Nanobody design against an Actinomycetota tRNA-specific adenosine deaminase

The target was a tRNA-specific adenosine deaminase from Actinomycetota, or possibly one domain of it.

Target sequence: MLDVAVAEARAGLAEGGIPIGAALFSVDGTLLGRGHNRRVQDDDPSMHAETAAFRNAGRQRDYRKTIMVTTLSPCWYCSGLVRQFTIGAVLIGEARTFHGGHDWLAEHGVEVTVLDDERCVGLMTDFIAARPELWNEDIGEPS

The binder was a 113-residue nanobody, numbered sequentially along its chain rather than by an antibody scheme.

Starting sequence: QVQLVESGGGLVQPGRSLRLSCAASGYDGIILLMAWYRQAPGKQRELVASILIFGETNYADSVKGRFTISRDNGKNTVYLQMNSLKPEDTAVYYCNVNNRNYWGQGTQVTVSS

The two are predicted to dock like this:
Amino acid sequence: MLDVAVAEARAGLAEGGIPIGAALFSVDGTLLGRGHNRRVQDDDPSMHAETAAFRNAGRQRDYRKTIMVTTLSPCWYCSGLVRQFTIGAVLIGEARTFHGGHDWLAEHGVEVTVLDDERCVGLMTDFIAARPELWNEDIGEPS
Amino acid sequence: QVQLVESGGGLVQPGRSLRLSCAASGYDGIILLMAWYRQAPGKQRELVASILIFGETNYADSVKGRFTISRDNGKNTVYLQMNSLKPEDTAVYYCNVNNRNYWGQGTQVTVSS
């Protein structure tokens, strides 16, 4: 699961974007969709990794038995996406470099697990150090 | 009400094996992560091994190659096969689900000559 999201994060970085990746799985292990942050690649700040993975999964009839895997804690609207469609669980690579909406998700019946994965932390730590203004734009803190 | 019931501990000689089991009941939701922790007297609880819903595993360096974690998703049960046991493996072993701060009574493992 997380390896797919990490591969997306690395692909995004290689394209010059923010190294955040995600994937949507059914609980039976089927990969439904995968994607990465496309702020830079598509000039689209609304296309976060989670929204890209959700979109690439295509139309599903029911998300209750699905798992959103992401390298970084989901932001506020990606957390809203998870809640709106009753995605049953979120597996998060790390929440150290950014703490988004996953506490709110847990309070509202979404199963949330944070792994504190060293690859995910390292990718974001290195990116923020190298490209702080790009990261700040994506979290609404431009300077 | 979530219940975690650990079993399979005991007193064994060094070099022997034990297999721990933990059944989770009353859990309403997807169990993404199951794990074994251990706590020796006077020490902090430490992660021993974890397993994700699709079988991805992680092990503490001190147990790699000797312990094997597995799970049965149909029974919401996690197992720990402990081979080549050493006196330093002596502890109370606890299972955990989804990194929640909820713990059972644990099962004692004692490795002594």
């Amino acid at each position: 699961m997380l390896d797919v999201a990490v591969a997306e994060a690395r692909a995004g970085l290689a394209e010059g974007g923010i190294p955040i990746g995600a994937a949507l799985f059914s609980v039976d292990g089927t990969l439904l969709g995968r994607g990465h942050n496309r702020r830079v690649q598509d000039d689209d700040p609304s296309m976060h990794a989670e929204t890209a993975a959700f979109r690439n999964a295509g139309r599903q009839r029911d998300y209750r038995k699905t798992i959103m895997v992401t390298t970084l804690s989901p932001c506020w609207y990606c957390s809203g996406l998870v809640r709106q469609f009753t995605i049953g669980a979120v597996l998060i690579g790390e929440a150290r470099t950014f703490h988004g909406g996953h506490d709110w998700l847990a309070e509202h019946g979404v199963e949330v697990t944070v792994l504190d994965d060293e690859r995910c932390v390292g990718l974001m730590t290195d990116f923020i150090a190298a490209r702080p203004e790009l990261w700040n734009e994506d979290i609404g803190e431009p300077s | 009400q979530v219940q975690l019931v650990e079993s399979g501990g005991g007193l064994v000689q060094p070099g022997r094996s034990l297999r721990l089991s933990c059944a989770a009941s009353g859990y309403d939701g997807i169990i993404l992560l199951m794990a074994w922790y251990r706590q020796a007297p006077g020490k902090q609880r430490e992660l021993v091994a974890s397993i994700l819903i699709f079988g991805e595993t992680n092990y503490a360096d001190s147990v790699k190659g000797r312990f094997t974690i597995s799970r049965d998703n149909g029974k919401n049960t996690v197992y720990l096969q402990m081979n080549s046991l050493k006196p330093e493996d002596t502890a109370v072993y606890y299972c955990n689900v989804n990194n929640r701060n909820y713990w059972g009574q644990g099962t004692q493992v004692t490795v002594s000559s």

The target's site spanned strand residues including Phe25, Ile67, Ala89, Leu91 and Glu111 to Val114, the neighbouring loops, and the N-terminus. All structures and outcomes here were predicted by computation, and none was measured. Each design was built on the best one so far, called the working design.

1. As a variant of the starting design, I30L + L32F was predicted to be a far weaker binder. In CDR1, Ile30 had rested on target Val27, Gly88 and Ala89, and Leu32 on target Ile67, Ala89 and Leu91. No reliable pose emerged. The larger ring may have crowded this apolar surface, but the two substitutions could not be separated.

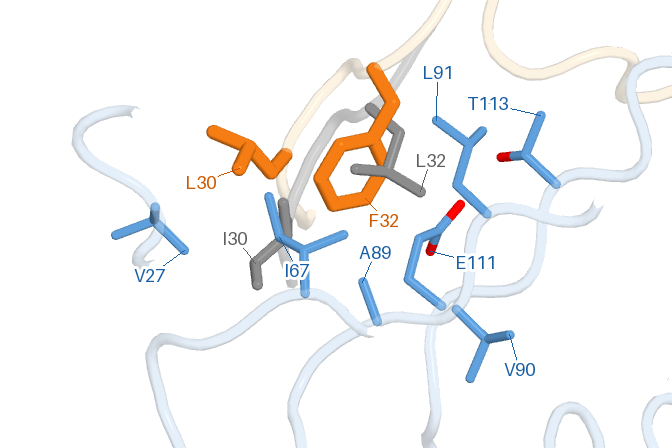
I30L + L32F near target Val27, Ile67, Ala89 and Leu91, with old side chains gray, new ones orange and target residues blue. These views use one predicted model apiece and draw its polar contacts as dashes; the description keeps to bonds found in a majority of the models.

2. Bottom line on I30M: improved predicted binding. Methionine kept isoleucine's contacts and also reached target Ile67, probably because it is longer and more flexible. In CDR2, Phe54 gained contact with target Asp28, and Glu56 hydrogen-bonded to the backbone of target Leu2. This became the working design.

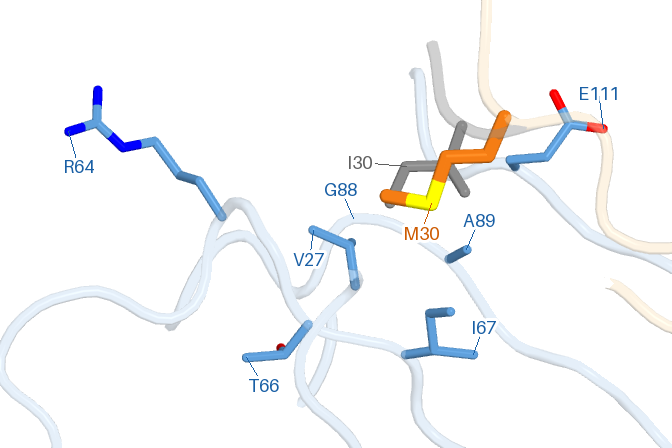
I30M beside target Val27, Ile67, Gly88 and Ala89.

3. As a result of L32Y + I53F, predicted affinity fell sharply. Leu32 had lain against the target's apolar strand residues, and CDR2's Ile53 against target Met1. With aromatic rings at both positions, the binder could not be placed with confidence. Either ring might have been too bulky.

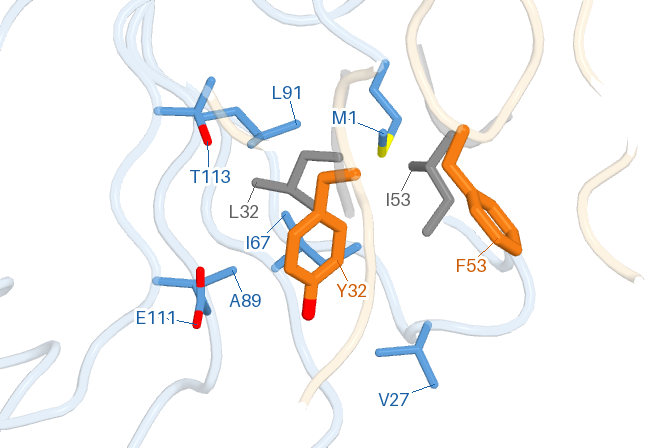
L32Y + I53F near target Met1, Ile67, Ala89 and Leu91.

4. F54Y made a weaker binder than the working design in the prediction. Phe54 had covered target Met1, Phe25, Val27, Asp28, Gly29 and Ile67. Tyrosine hydrogen-bonded to the backbone of target Val27 but lost Phe25 and Ile67, while the binder's Met30 left target Gly88. The polar hydroxyl apparently suited this largely apolar patch poorly.

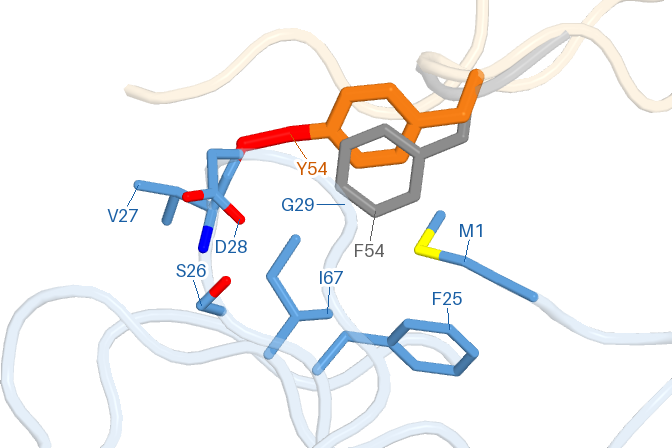
F54Y among target Met1, Phe25, Val27 and Ile67.

5. The bottom line on I53F + R100F was much poorer predicted binding. Ile53 had touched target Met1, and Arg100 in CDR3 had formed a salt bridge with target Glu111, which phenylalanine cannot do. No dependable pose was found. Sharing I53F with design 3 made that substitution a suspect, though it was never tested alone.

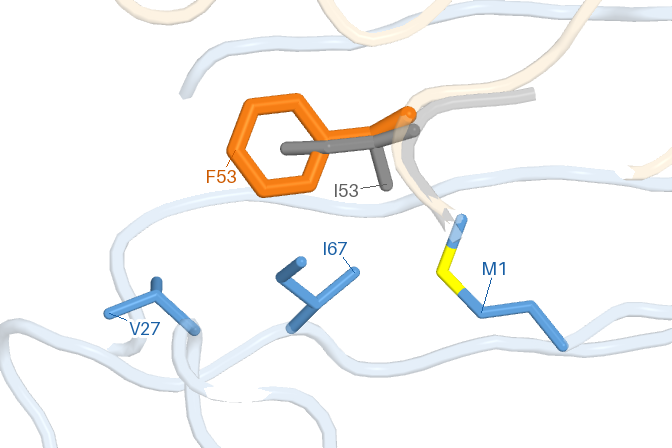
I53F near target Met1, Val27 and Ile67.

6. With G29K, predicted affinity held about level. The binder's Gly29 in CDR1 had only grazed target Glu111. Lysine lay against target Gly109 and Glu111 without forming a salt bridge. The added contact brought no evident benefit, and glycine stayed.

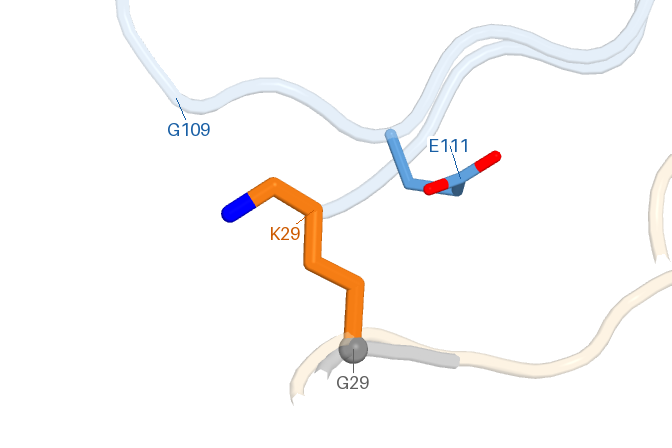
G29K beside target Gly109 and Glu111.

7. As a variant of the working design, R100Q was predicted to bind about equally well. Arginine's salt bridge with target Glu111 disappeared, and neutral glutamine merely brushed Glu111 and Val112. The ion pair therefore seemed to contribute little, as is common when charges are exposed to water. The substitution was not kept.

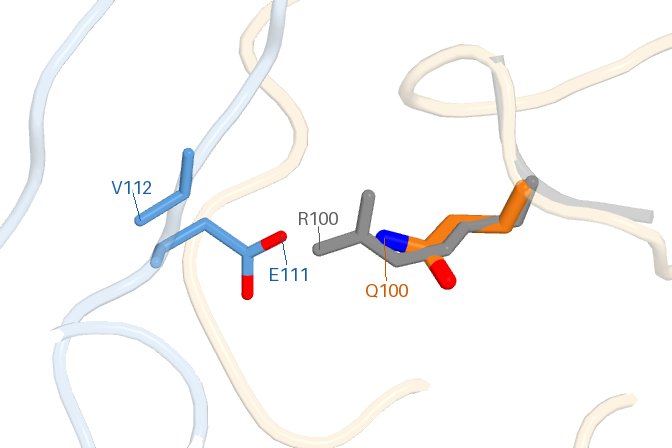
R100Q beside target Glu111 and Val112.

8. Bottom line on L33A + R100K: better predicted binding. Leu33 in CDR1 had pressed against target Thr113 and Leu115, which alanine scarcely reached. Lys100 exchanged arginine's salt bridge for a hydrogen bond to the backbone of target Val112, and the binder's Leu52 gained contact with target Met1. Less bulk may have let the binder settle differently, but neither substitution could be credited alone. Both entered the working design.

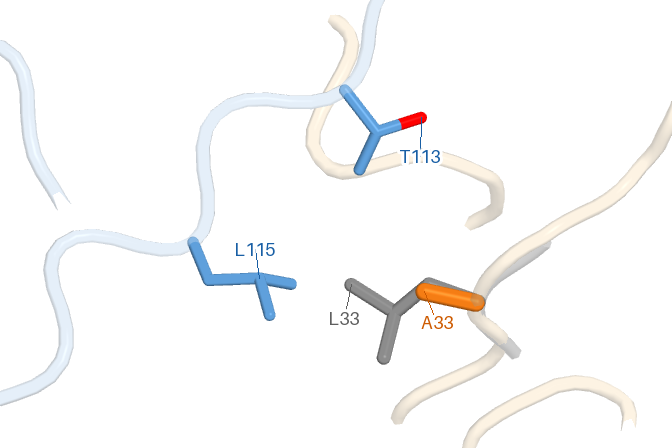
L33A beside target Thr113 and Leu115.

9. As a result of M30I + F54Y, modelled affinity dropped steeply. Met30 had contacted target Val27, Ile67 and Ala89, with Phe54 covering the adjoining patch. The variant had no trustworthy pose. Each substitution had previously gone with the absence of a contact to target Ile67, so together they may have loosened that region.

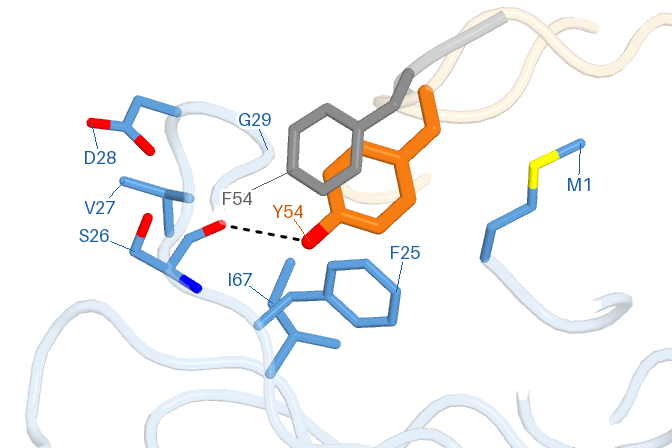
F54Y near target Phe25, Val27 and Ile67.

10. Y27H gave a weaker predicted binder than the working design. Tyr27 in CDR1 had both hydrogen-bonded to target Glu111 and packed against it. The smaller histidine kept only the hydrogen bond, and the binder's Leu52 lost target Leu91. This suggested that tyrosine's packing mattered alongside its polar contact.

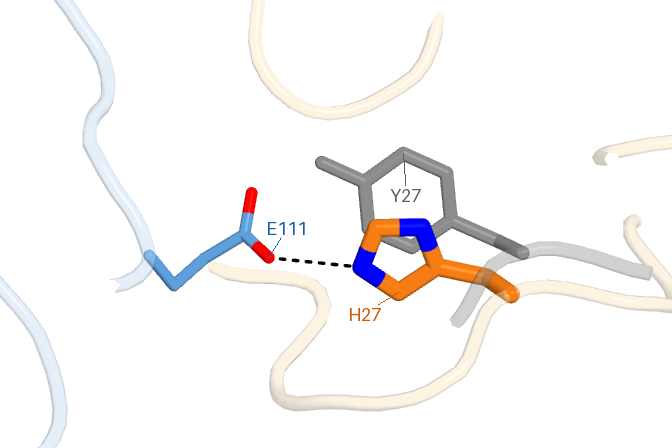
Y27H beside target Glu111.

11. The bottom line on M30I alone was far poorer predicted binding. Isoleucine kept target Val27 and Ala89 and added Lys65 and Gly88, but lost Ile67. The binder's Tyr27, Leu32 and Phe54 also shed packing against target Glu111, Leu91 and Asp28, respectively. New contacts elsewhere, including a salt bridge from Lys100 to target Glu111, did not compensate. The shorter, branched side chain seemed to shift the whole interface.

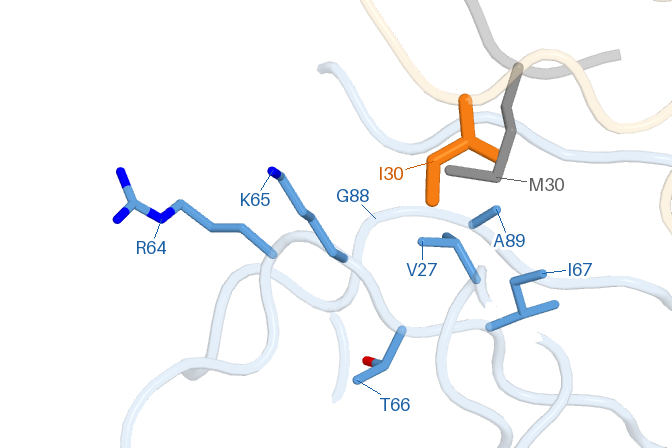
M30I among target Val27, Lys65, Ile67 and Ala89.

12. After F54L, predicted affinity was essentially unchanged. Leucine retained target Met1, Phe25 and Gly29 while giving up Val27, Asp28 and Ile67. The binder's Met30 picked up target Glu111, and Glu56 packed against target Met1. An apolar side chain apparently sufficed at this position without being aromatic. Phe54 remained in the working design.

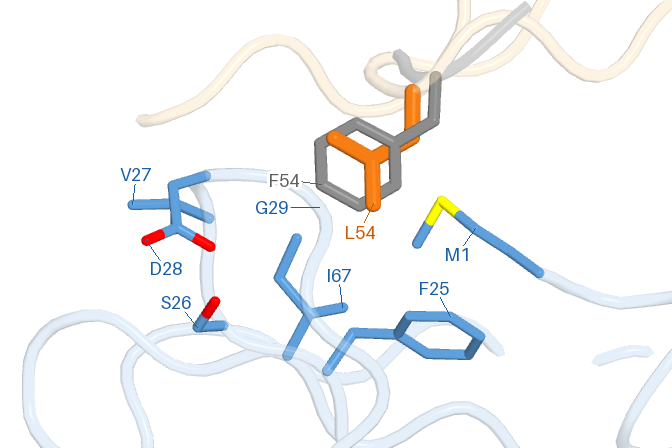
F54L among target Met1, Phe25, Val27 and Gly29.

13. As a variant of the working design, N98G was a weaker binder in the model. The amide of Asn98 in CDR3 had hydrogen-bonded to target Glu111 and Thr113, whereas glycine made no lasting contact. The binder's Met30, Leu32 and Phe54 each lost an apolar partner, although Asn99 gained packing against target Val114. The hydrogen bonds probably helped hold the binder in register along the strand.

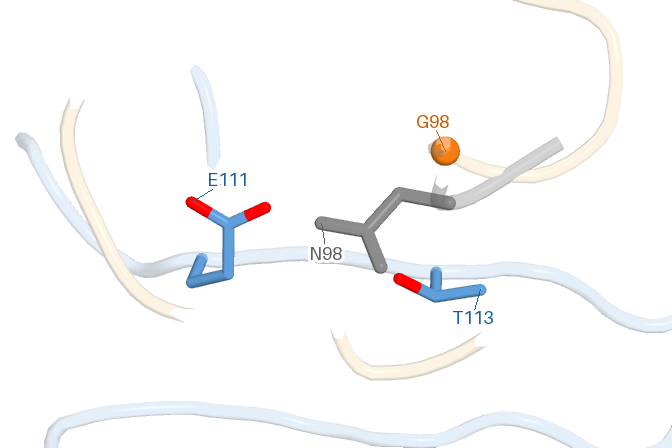
N98G beside target Glu111 and Thr113.

14. Bottom line on N99M: stronger predicted binding. Asn99 in CDR3 had hydrogen-bonded to the backbone of target Val114, and methionine instead lay against target Leu115. Covering that hydrophobic side chain was plausibly worth more than a hydrogen bond that water could replace. The working design took on Met99.

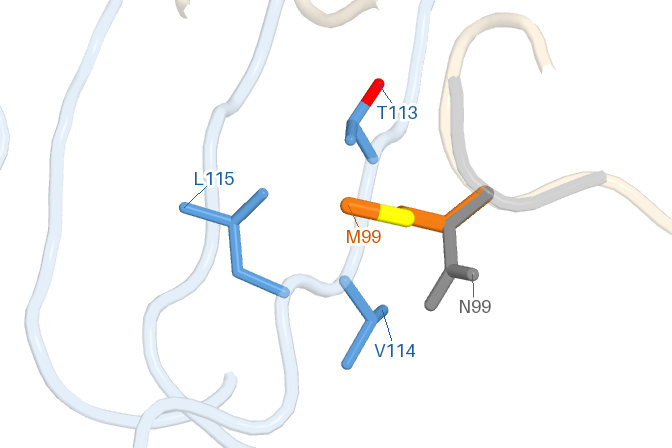
N99M beside target Thr113, Val114 and Leu115.

15. As a result of Y27R, predicted affinity decreased. Arginine formed a salt bridge with target Glu111 in place of tyrosine's hydrogen bond and packing. The binder's Leu32 lost target Leu91, while Met99 gained target Thr113. As with histidine, a polar link alone did not seem to replace the tyrosine ring.

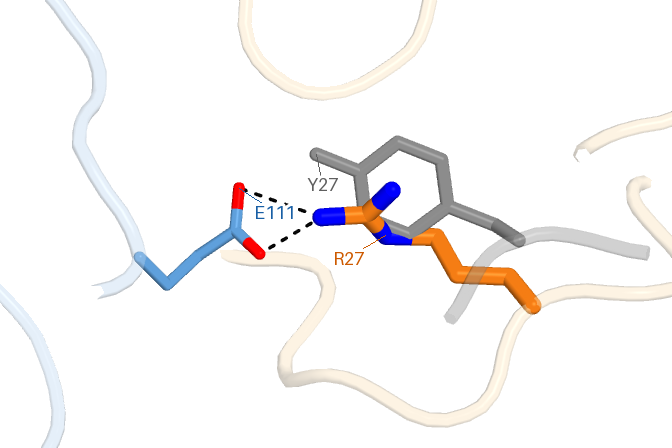
Y27R beside target Glu111.

16. Compared with the working design, F54P was predicted to be a much weaker binder. Phe54 had spanned target Met1, Val27, Asp28, Gly29 and Ile67, but proline hardly reached even Met1. The binder's Met30 lost target Ile67 and Leu52 lost target Met1, while CDR3 added contacts with target Glu111 and Thr113. Proline probably left the patch uncovered and may also have distorted CDR2.

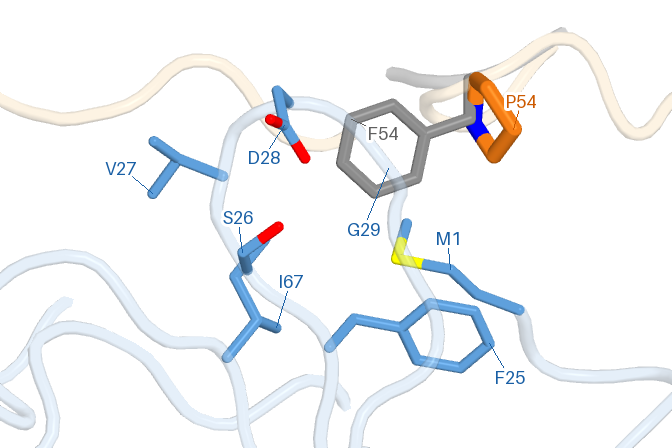
F54P near target Met1, Val27 and Ile67.

17. The bottom line on L32R + E56I was far poorer predicted binding. Leu32 had sat among target Ile67, Ala89, Leu91, Glu111 and Thr113. Glu56 had hydrogen-bonded to the backbone of target Met1, Leu2 and Asp3, despite lying near Asp3's like charge. No credible pose resulted. Burying arginine's charge or losing those hydrogen bonds could each have been responsible.

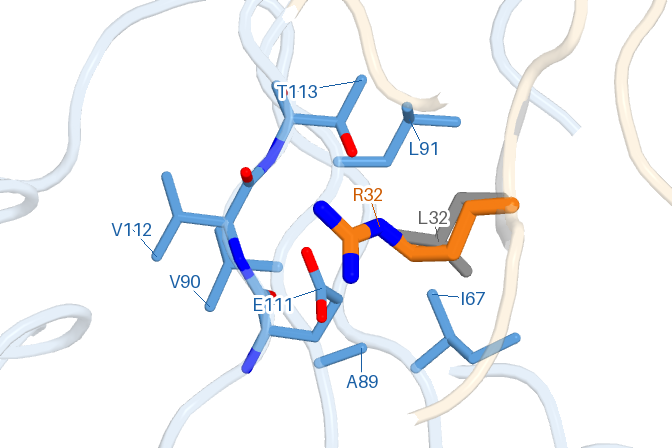
L32R, laid onto the earlier design's pose, near target Ile67, Ala89, Leu91 and Glu111.

The best overall was design 14, carrying I30M + L33A + N99M + R100K. It was predicted to bind far better than the starting design, with moderate confidence in the modelled interface.

Final sequence: QVQLVESGGGLVQPGRSLRLSCAASGYDGMILAMAWYRQAPGKQRELVASILIFGETNYADSVKGRFTISRDNGKNTVYLQMNSLKPEDTAVYYCNVNMKNYWGQGTQVTVSS

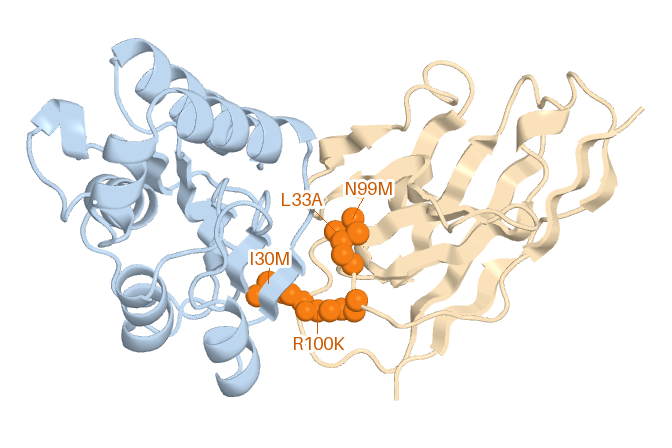
The final complex, with the target pale blue, the binder pale orange and side chains that differ from the start as orange spheres.

The predictions favored close apolar packing by the binder: flexible methionine at 30 against target Val27, Ile67 and Ala89, phenylalanine or leucine at 54 near target Met1, and methionine at 99 against target Leu115. Leu32, Leu52 and Ile53 completed this surface. Along the target's Glu111 to Thr113 strand, they favored tyrosine at binder position 27 and a hydrogen-bonding asparagine at 98, with Ala33 and Lys100 supported only as a pair. The binder's Glu56 held the target's N-terminal backbone, though its contribution was never isolated.

The predictions argued against isoleucine at binder position 30, tyrosine or proline at 54, histidine or arginine at 27, and glycine at 98. Aromatic residues at 32 or 53 and arginine at 32 also looked risky, but were seen only in paired substitutions. Salt bridges to target Glu111 showed no predicted benefit worth trading packing for.